The starting design was an antibody Fv, made of a VH and a VL domain, directed at a cell division inhibitor protein from Enterobacteriaceae. It had no well-defined seat on the target, so none of its contacts could be trusted at the outset.

Target sequence: MLTSQHYGTQQVIRSCVRPGMLVRHDGQTWTASANTRGKLVITSMRGSKLIRDCFVDILLDARGNALGNYEKDIKWMPTP

Starting design: VH: QVQLTESGPGLVAPSQSLSITCTVSGFSLTDYDVHWVRQPPGKGLEWLVVIGEDGAARYNSALKSRLSISKDNSKSQVFLKMNSLQTDDTAMYYCARFDSDYYWGQGTTLTVSS VL: DIELTQSPATLSVTPGDSVSLSCRASQSASLSLHWYQQKSHESPRLLIKYRSHLESGIPSRFSGSGSGTDFTLSINSVETEDFGMYFCQQNYFLPFTFGGGTKLEIK

All structures and effects described here were computed from models of the interface, not measured. Numbering runs sequentially along each chain, without an antibody numbering scheme. Binder residues are marked VH or VL, and each design was built on and compared with the reference, the best design up to that point.

## Design 1: VL position 96

If VL Phe96Val were made, binding to the target would probably be compromised. The change replaced an aromatic ring in CDR-L3 with a short, branched side chain, leaving less nonpolar surface to bury. Neither version could be placed reliably, so contacts could not explain the loss. The starting design remained the reference.

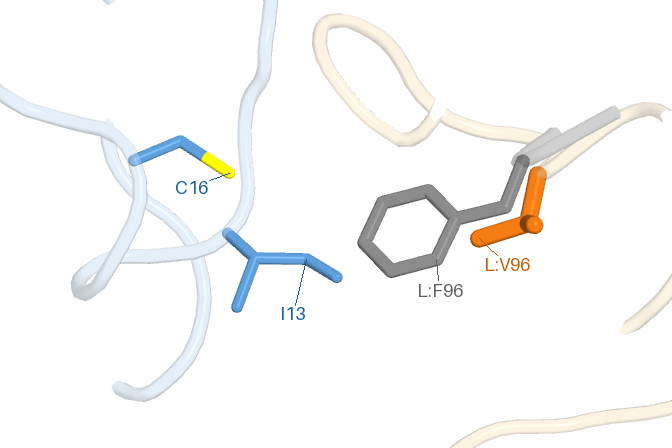
VL Phe96Val with target Ile13 and Cys16, showing the old side chain in gray, the new one in orange and target residues in blue. Each close-up shows one of several predicted models, with close polar atoms joined by dashes; some don't hold up in repeat predictions, and the text doesn't count them.

## Design 2: VL position 93

Predicted binding under VL Phe93Glu was impaired. Another CDR-L3 ring was removed, this time for a carboxylate, which is costly to bury without a partner. That cost may have mattered, but the placement was uncertain both before and after. The change was dropped.

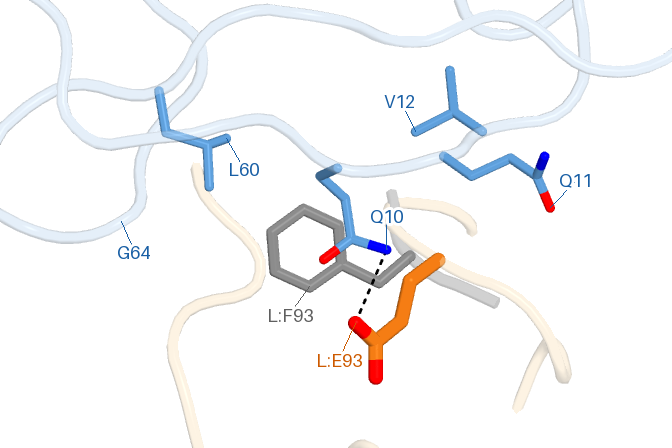
VL Phe93Glu with target Gln10, Gln11, Val12, Leu60 and Gly64.

## Design 3: VL position 28

VL Ser28Glu moved predicted binding up against the reference. The Fv now settled into a defined position, with the new CDR-L1 glutamate just brushing Asn65 in a target loop. So light a touch did not account for the gain, although a longer, charged side chain may have helped favor one orientation. This design became the reference.

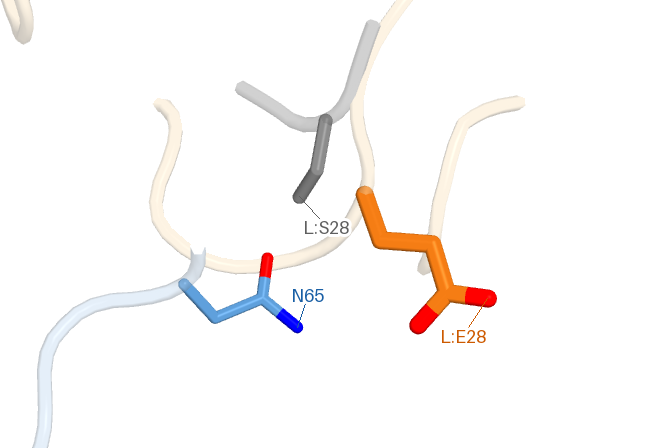
VL Ser28Glu with target Asn65.

## Design 4: CDR-H2, CDR-L1 and CDR-L2

Predicted affinity for the VH Ala57Thr/VL Gln27Pro/VL His53Val variant went down. In the reference, VH Ala57 grazed target Phe55 and VL Gln27 grazed target Gly64. VL His53 did more, hydrogen bonding to the backbone of target Lys75 and resting against Lys75 and Met77.

The variant could no longer be placed with confidence. A valine side chain cannot make that hydrogen bond, and proline restricts a loop's backbone, but the loss could not be assigned to any one change. None was kept.

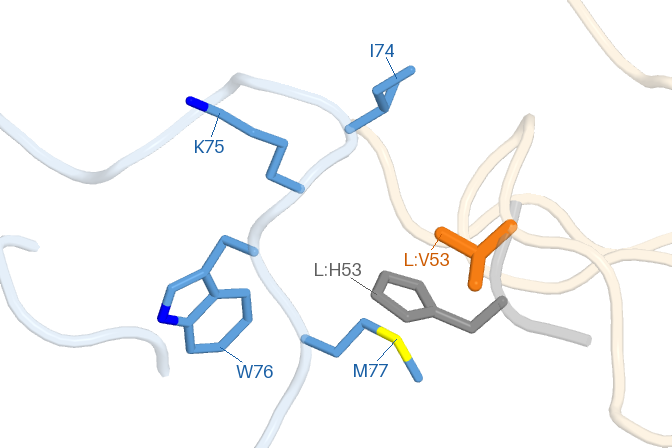
VL His53Val with target Ile74, Lys75, Trp76 and Met77.

## Design 5: VH position 58

In the prediction, the VH Arg58Ser variant performed better against the target than the reference. The CDR-H2 arginine had hydrogen bonded to target Gln11 and lain against Gln11 and Phe55. Serine kept the hydrogen bond and the Phe55 contact, while elsewhere VL Arg51 came away from target Ile74.

No added contact explained the gain. Possibly a flexible, positively charged side chain carried a cost here that its contacts did not repay. This design became the reference.

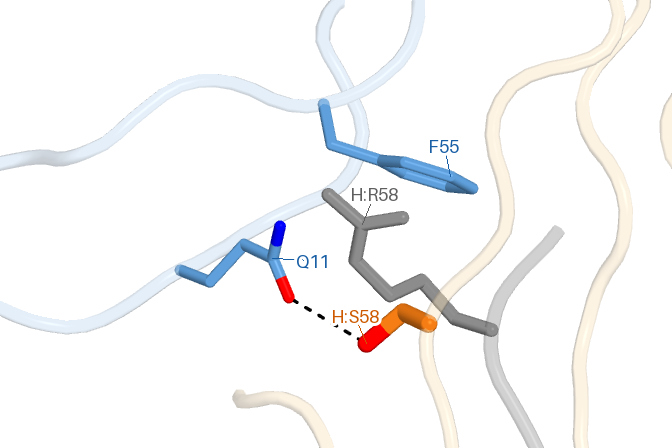
VH Arg58Ser with target Gln11 and Phe55.

## Design 6: VH position 53

The VH Glu53Gln mutation compromised predicted affinity for the target. The CDR-H2 glutamate had formed a salt bridge with Arg14, in a helical stretch of the target. Glutamine, similar in shape but neutral, instead leaned on target Arg14 and Arg52 and hydrogen bonded to the Gly38 backbone.

The whole Fv shifted. It gained contacts with target Ile13, Asp53 and Asn65, but lost the hydrogen bonds from VH Ser58 to Gln11, VL Gln27 to the Gly64 backbone and VL Tyr92 to the Cys16 backbone. The charge pair therefore seemed to help hold the orientation. The reference stood.

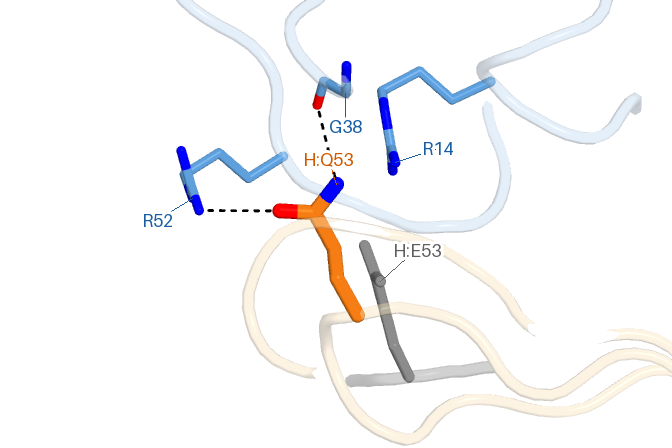
VH Glu53Gln with target Arg14, Gly38 and Arg52.

## Design 7: VL positions 93, 94 and 96

If VL Phe93Tyr/Leu94Tyr/Phe96Tyr were made, binding would probably be severely compromised. These CDR-L3 residues had covered the target strand from Gln10 to Ile13. VL Phe93 lay against target Gln10, Val12 and Leu60, and VL Phe96 against Ile13. VL Leu94 contacted target Gln11, Val12 and Phe55, while its backbone hydrogen bonded to Gln10 and to the Gln11 backbone.

With the tyrosines, no dependable placement remained. Added hydroxyls and extra bulk plausibly overloaded a close, largely nonpolar fit, though the changes were not separated. All were discarded.

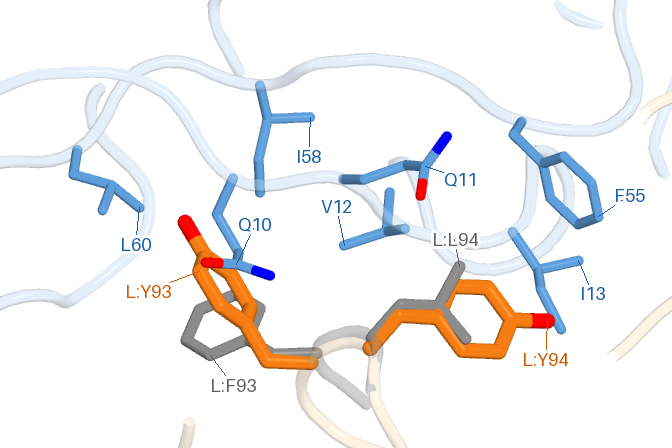
VL Leu94Tyr and Phe93Tyr, laid onto the reference pose, with target Gln10, Gln11, Val12, Ile13, Phe55, Ile58 and Leu60.

## Design 8: VH position 53 and VL position 93

Modelled binding under VH Glu53Gln/VL Phe93Gln was greatly impaired. The pair removed both the charge that met target Arg14 and the ring that covered target Gln10, Val12 and Leu60, and the Fv lost its defined position. VH Glu53Gln alone had cost less, which suggested that the polar replacement in CDR-L3 added to the damage. The reference was unchanged.

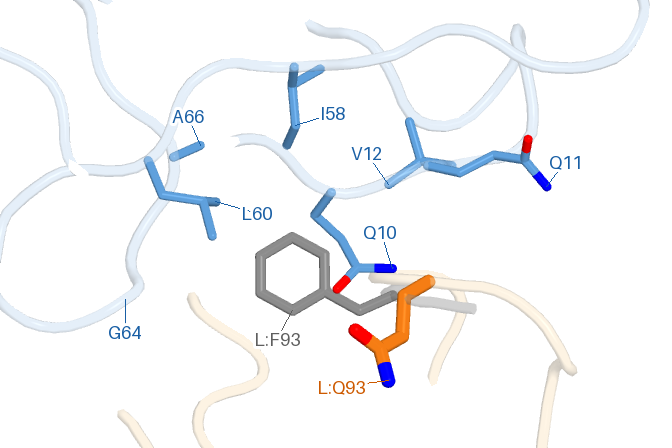
VL Phe93Gln with target Gln10, Val12, Ile58 and Leu60.

## Design 9: VH position 50 and VL positions 92 and 95

VH Val50Trp/VL Tyr92Ile/VL Pro95Gly sent predicted binding far below the reference. VH Val50, in CDR-H2, had rested on target Phe55. VL Tyr92 had lain against target Val12 and Cys16 and hydrogen bonded to the Cys16 backbone, while VL Pro95 only skimmed Gln10.

The variant's placement was unresolved. Tryptophan may have crowded Phe55, isoleucine lacked the ring and hydroxyl, and glycine could have loosened CDR-L3. Any of these might have contributed, and none was carried forward.

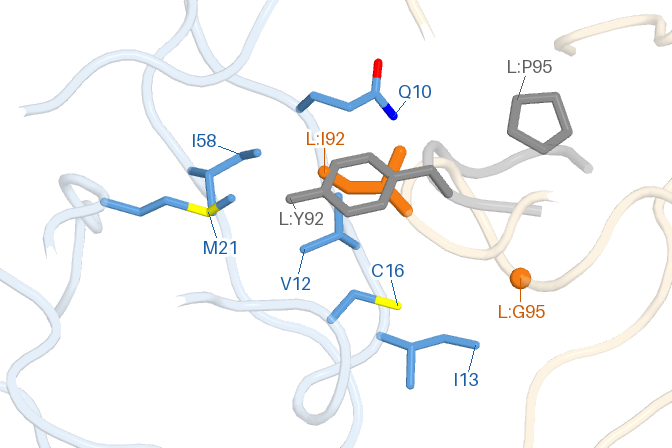
VL Tyr92Ile and Pro95Gly with target Gln10, Val12, Ile13, Cys16, Met21 and Ile58.

## Design 10: VL positions 31, 50 and 92

Predicted affinity for the VL Leu31Lys/Tyr50Arg/Tyr92Lys variant fell sharply. Each VL loop gained a positive charge. VL Lys31 skimmed target Asp73 and Lys75, where leucine had skimmed Ile74. VL Arg50 lay against target Lys75, giving up the tyrosine's contacts with Met77 and Pro78. VL Lys92 left target Val12 and Cys16 to hydrogen bond with Asn65 and touch Trp76.

Elsewhere, VL Glu28 moved against target Asn65 but lost a salt bridge it had made with Arg63, and VL Gln27 lost its bond to the Gly64 backbone. Trading aromatic contacts for positive charges, some beside a target lysine, was a likely reason for the fall. The set was rejected.

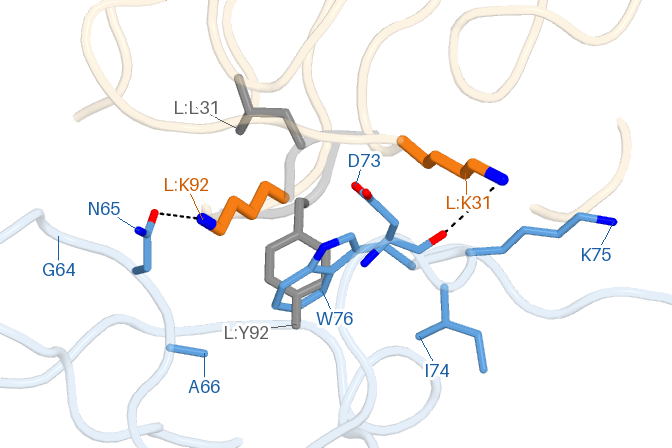
VL Tyr92Lys and Leu31Lys with target Asn65, Asp73, Ile74, Lys75 and Trp76.

## Design 11: VL position 93

Against the target, the VL Phe93Gln variant was predicted to perform far worse than the reference. This isolated one of the changes in design 8, and it was enough to leave the Fv without a reliable position. An amide probably could not replace the ring over target Val12 and Leu60. Glutamate had also fared poorly here, consistent with a need for a nonpolar side chain. The phenylalanine stayed.

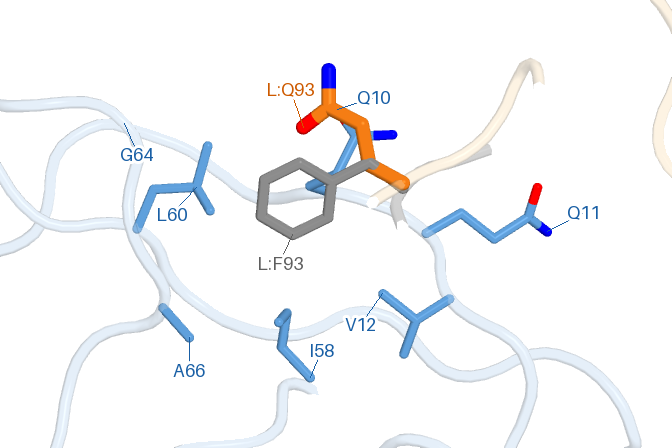
VL Phe93Gln, laid onto the reference pose, with target Gln10, Val12, Ile58 and Leu60.

## Design 12: VH positions 53 and 58

The VH Glu53Gln/Ser58Tyr mutations lowered predicted affinity. VH Gln53 still touched target Arg14, but without a salt bridge. VH Tyr58 kept the contact with target Phe55 and lost serine's hydrogen bond to Gln11.

VL Leu94 gained target Ile13 but lost its backbone bond to Gln11, VL Phe93 came off Leu60, and VL Gln27 released the Gly64 backbone. Since VH Glu53Gln had been unfavorable alone, the result said little about the tyrosine. Neither change was kept.

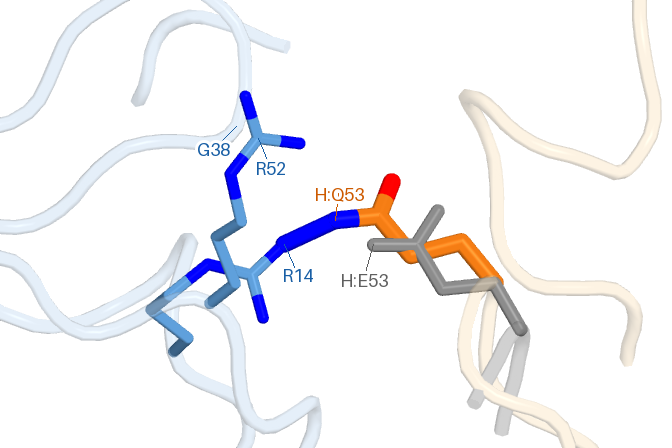
VH Glu53Gln with target Arg14, Gly38 and Arg52.

## Design 13: VH position 58 and VL positions 32 and 92

If VH Ser58Tyr/VL Ser32Ala/VL Tyr92Phe were made, binding would probably be improved. VH Tyr58 lay against target Gln11 and Phe55 in place of serine's hydrogen bond. VL Phe92 gave up the bond to the target Cys16 backbone, but kept Val12 and Cys16 and reached Met21 and Ile58. VL position 32, in CDR-L1, made no consistent contact in either form.

VL Leu31 gained a backbone hydrogen bond to target Arg18, and VL Glu28 settled against Asn65. The VL Glu28 salt bridge to Arg63 and the VL Gln27 bond to Gly64 were lost. Broader nonpolar contact apparently outweighed the polar losses, although no single change could be credited. This design became the reference.

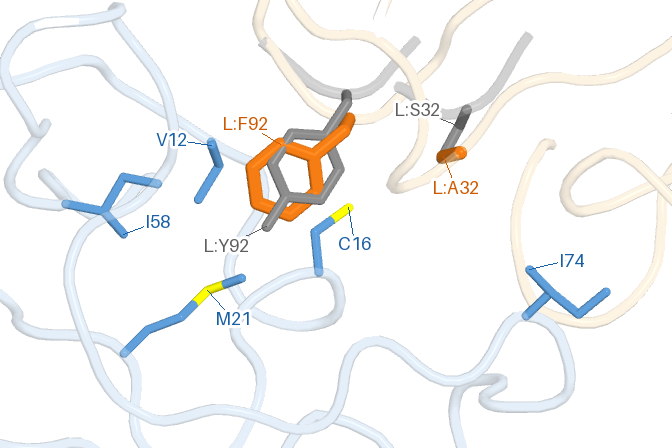
VL Tyr92Phe and Ser32Ala with target Val12, Cys16, Met21, Ile58 and Ile74.

## Design 14: VH position 58 and VL positions 93 and 94

Predicted binding under VH Tyr58Asn/VL Phe93Glu/VL Leu94His was badly impaired. VH Tyr58 had covered target Gln11 and Phe55, VL Phe93 had met Gln10, Val12, Ile58 and Leu60, and VL Leu94 had spanned Gln11 to Ile13 and Phe55. With more polar side chains over this mostly hydrophobic surface, no stable placement emerged. The result agreed with the earlier losses at VL position 93 without isolating the other changes. The reference held.

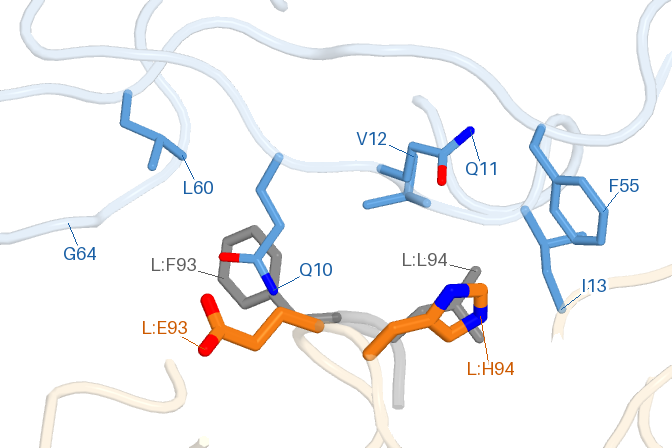
VL Phe93Glu and Leu94His, laid onto the reference pose, with target Gln10, Gln11, Val12, Ile13, Phe55 and Leu60.

## Design 15: VH positions 33 and 100

VH Asp33Tyr/Ser100Asn raised predicted binding above the reference. The CDR-H1 aspartate had only grazed target Ile13 and Cys54. Tyrosine rested on Ile13, Cys54 and Phe55 and hydrogen bonded to the Cys54 backbone, a bond that VH Asp54 gave up. In CDR-H3, VH Asn100 met target Pro78, where serine had met Pro80. VL Leu31 also came to lie against target Arg18.

A ring with a polar tip plausibly suited this hydrophobic patch and its exposed backbone better than a carboxylate, but the changes were not tested apart. Both were carried into the new reference.

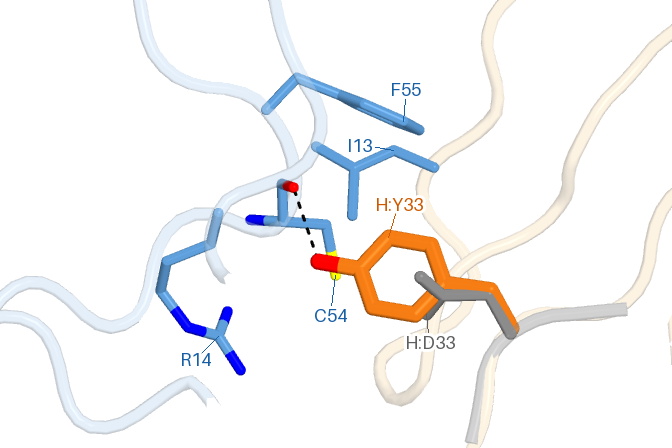
VH Asp33Tyr with target Ile13, Arg14, Cys54 and Phe55.

## Design 16: VH position 50

Predicted affinity for the VH Val50Lys variant dropped steeply. Valine had sat against target Phe55, and with lysine the Fv could not be positioned reliably. A long, charged side chain was probably hard to fit at this nonpolar contact. Together with the tryptophan in design 9, this hinted at limited room. The valine was retained.

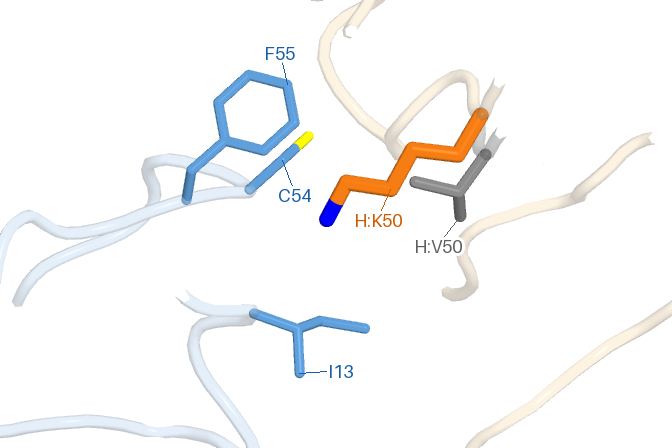
VH Val50Lys with target Ile13, Cys54 and Phe55.

## Design 17: VH position 53 and VL position 92

The VH Glu53Gln/VL Phe92Tyr variant was predicted to perform worse against the target than the reference. VH Gln53 lost the Arg14 salt bridge and touched target Cys54 instead. VL Tyr92 regained the bond to the target Cys16 backbone and kept Val12, Cys16 and Met21, but no longer reached Ile58.

VH Tyr33 gained a bond to the target Arg14 backbone, and VL Glu28 paired with Arg63 again. However, VL Leu31 left target Arg18 and VL Phe93 left Ile58. Given the earlier cost of VH Glu53Gln, the hydroxyl's own effect remained uncertain. Neither change was adopted.

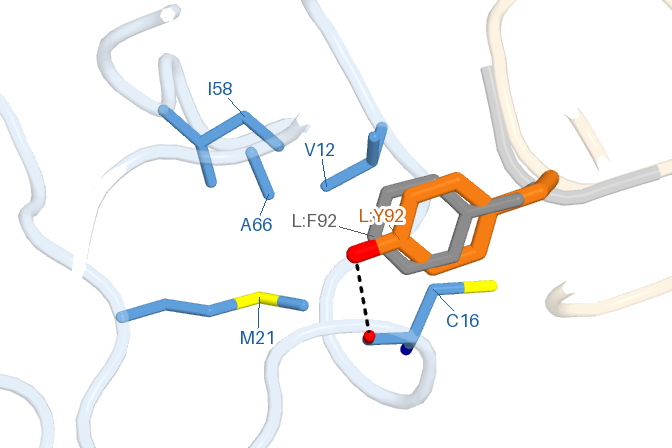
VL Phe92Tyr with target Val12, Cys16, Met21, Ile58 and Ala66.

## The best design and what the predictions favored

Design 15 was the best overall, with a confidently modelled interface and far better predicted binding than the start. It carried VH Asp33Tyr/Arg58Tyr/Ser100Asn and VL Ser28Glu/Ser32Ala/Tyr92Phe.

Final design: VH: QVQLTESGPGLVAPSQSLSITCTVSGFSLTDYYVHWVRQPPGKGLEWLVVIGEDGAAYYNSALKSRLSISKDNSKSQVFLKMNSLQTDDTAMYYCARFDNDYYWGQGTTLTVSS VL: DIELTQSPATLSVTPGDSVSLSCRASQEASLALHWYQQKSHESPRLLIKYRSHLESGIPSRFSGSGSGTDFTLSINSVETEDFGMYFCQQNFFLPFTFGGGTKLEIK

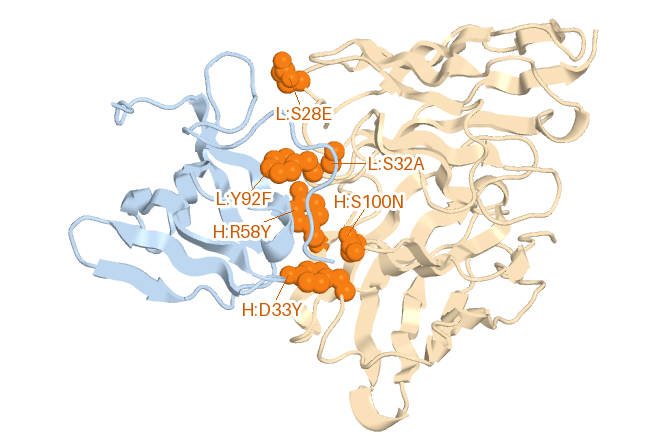
The whole final complex, with the target in pale blue, the binder in pale orange and side chains that differ from the start as orange spheres.

The predictions favored a nonpolar CDR-L3 over target Val12, Ile13, Cys16, Met21, Ile58 and Leu60. VL Phe92, Phe93, Leu94 and Phe96 supplied that surface, with the Leu94 backbone bonded to target Gln10 and Gln11. Single changes supported the rings at VL positions 93 and 96, while the preference for phenylalanine over tyrosine at 92 rested only on combinations.

Around target Phe55, the favored arrangement was a small nonpolar residue at VH position 50, with tyrosines at VH 33 and 58, each gained alongside other changes. Serine also did better than arginine at VH 58. A negative charge was favored at VH 53, facing target Arg14, and every design with glutamine there fell below its reference.

At the rim, glutamate was preferred to serine at VL 28, near target Asn65. VL Gln27 bonded to the target Gly64 backbone in the final model, VL Leu31 met Arg18, VL Tyr50 lay on Trp76 and Met77, and VL Arg51 paired with Asp73, though none of these was changed alone.

The predictions argued against polar or charged side chains at VL 93, shrinking VL Phe96, lysine at VH 50 and neutralizing VH Glu53. They also disfavored crowding CDR-L3 with tyrosines and adding several positive charges across the VL loops.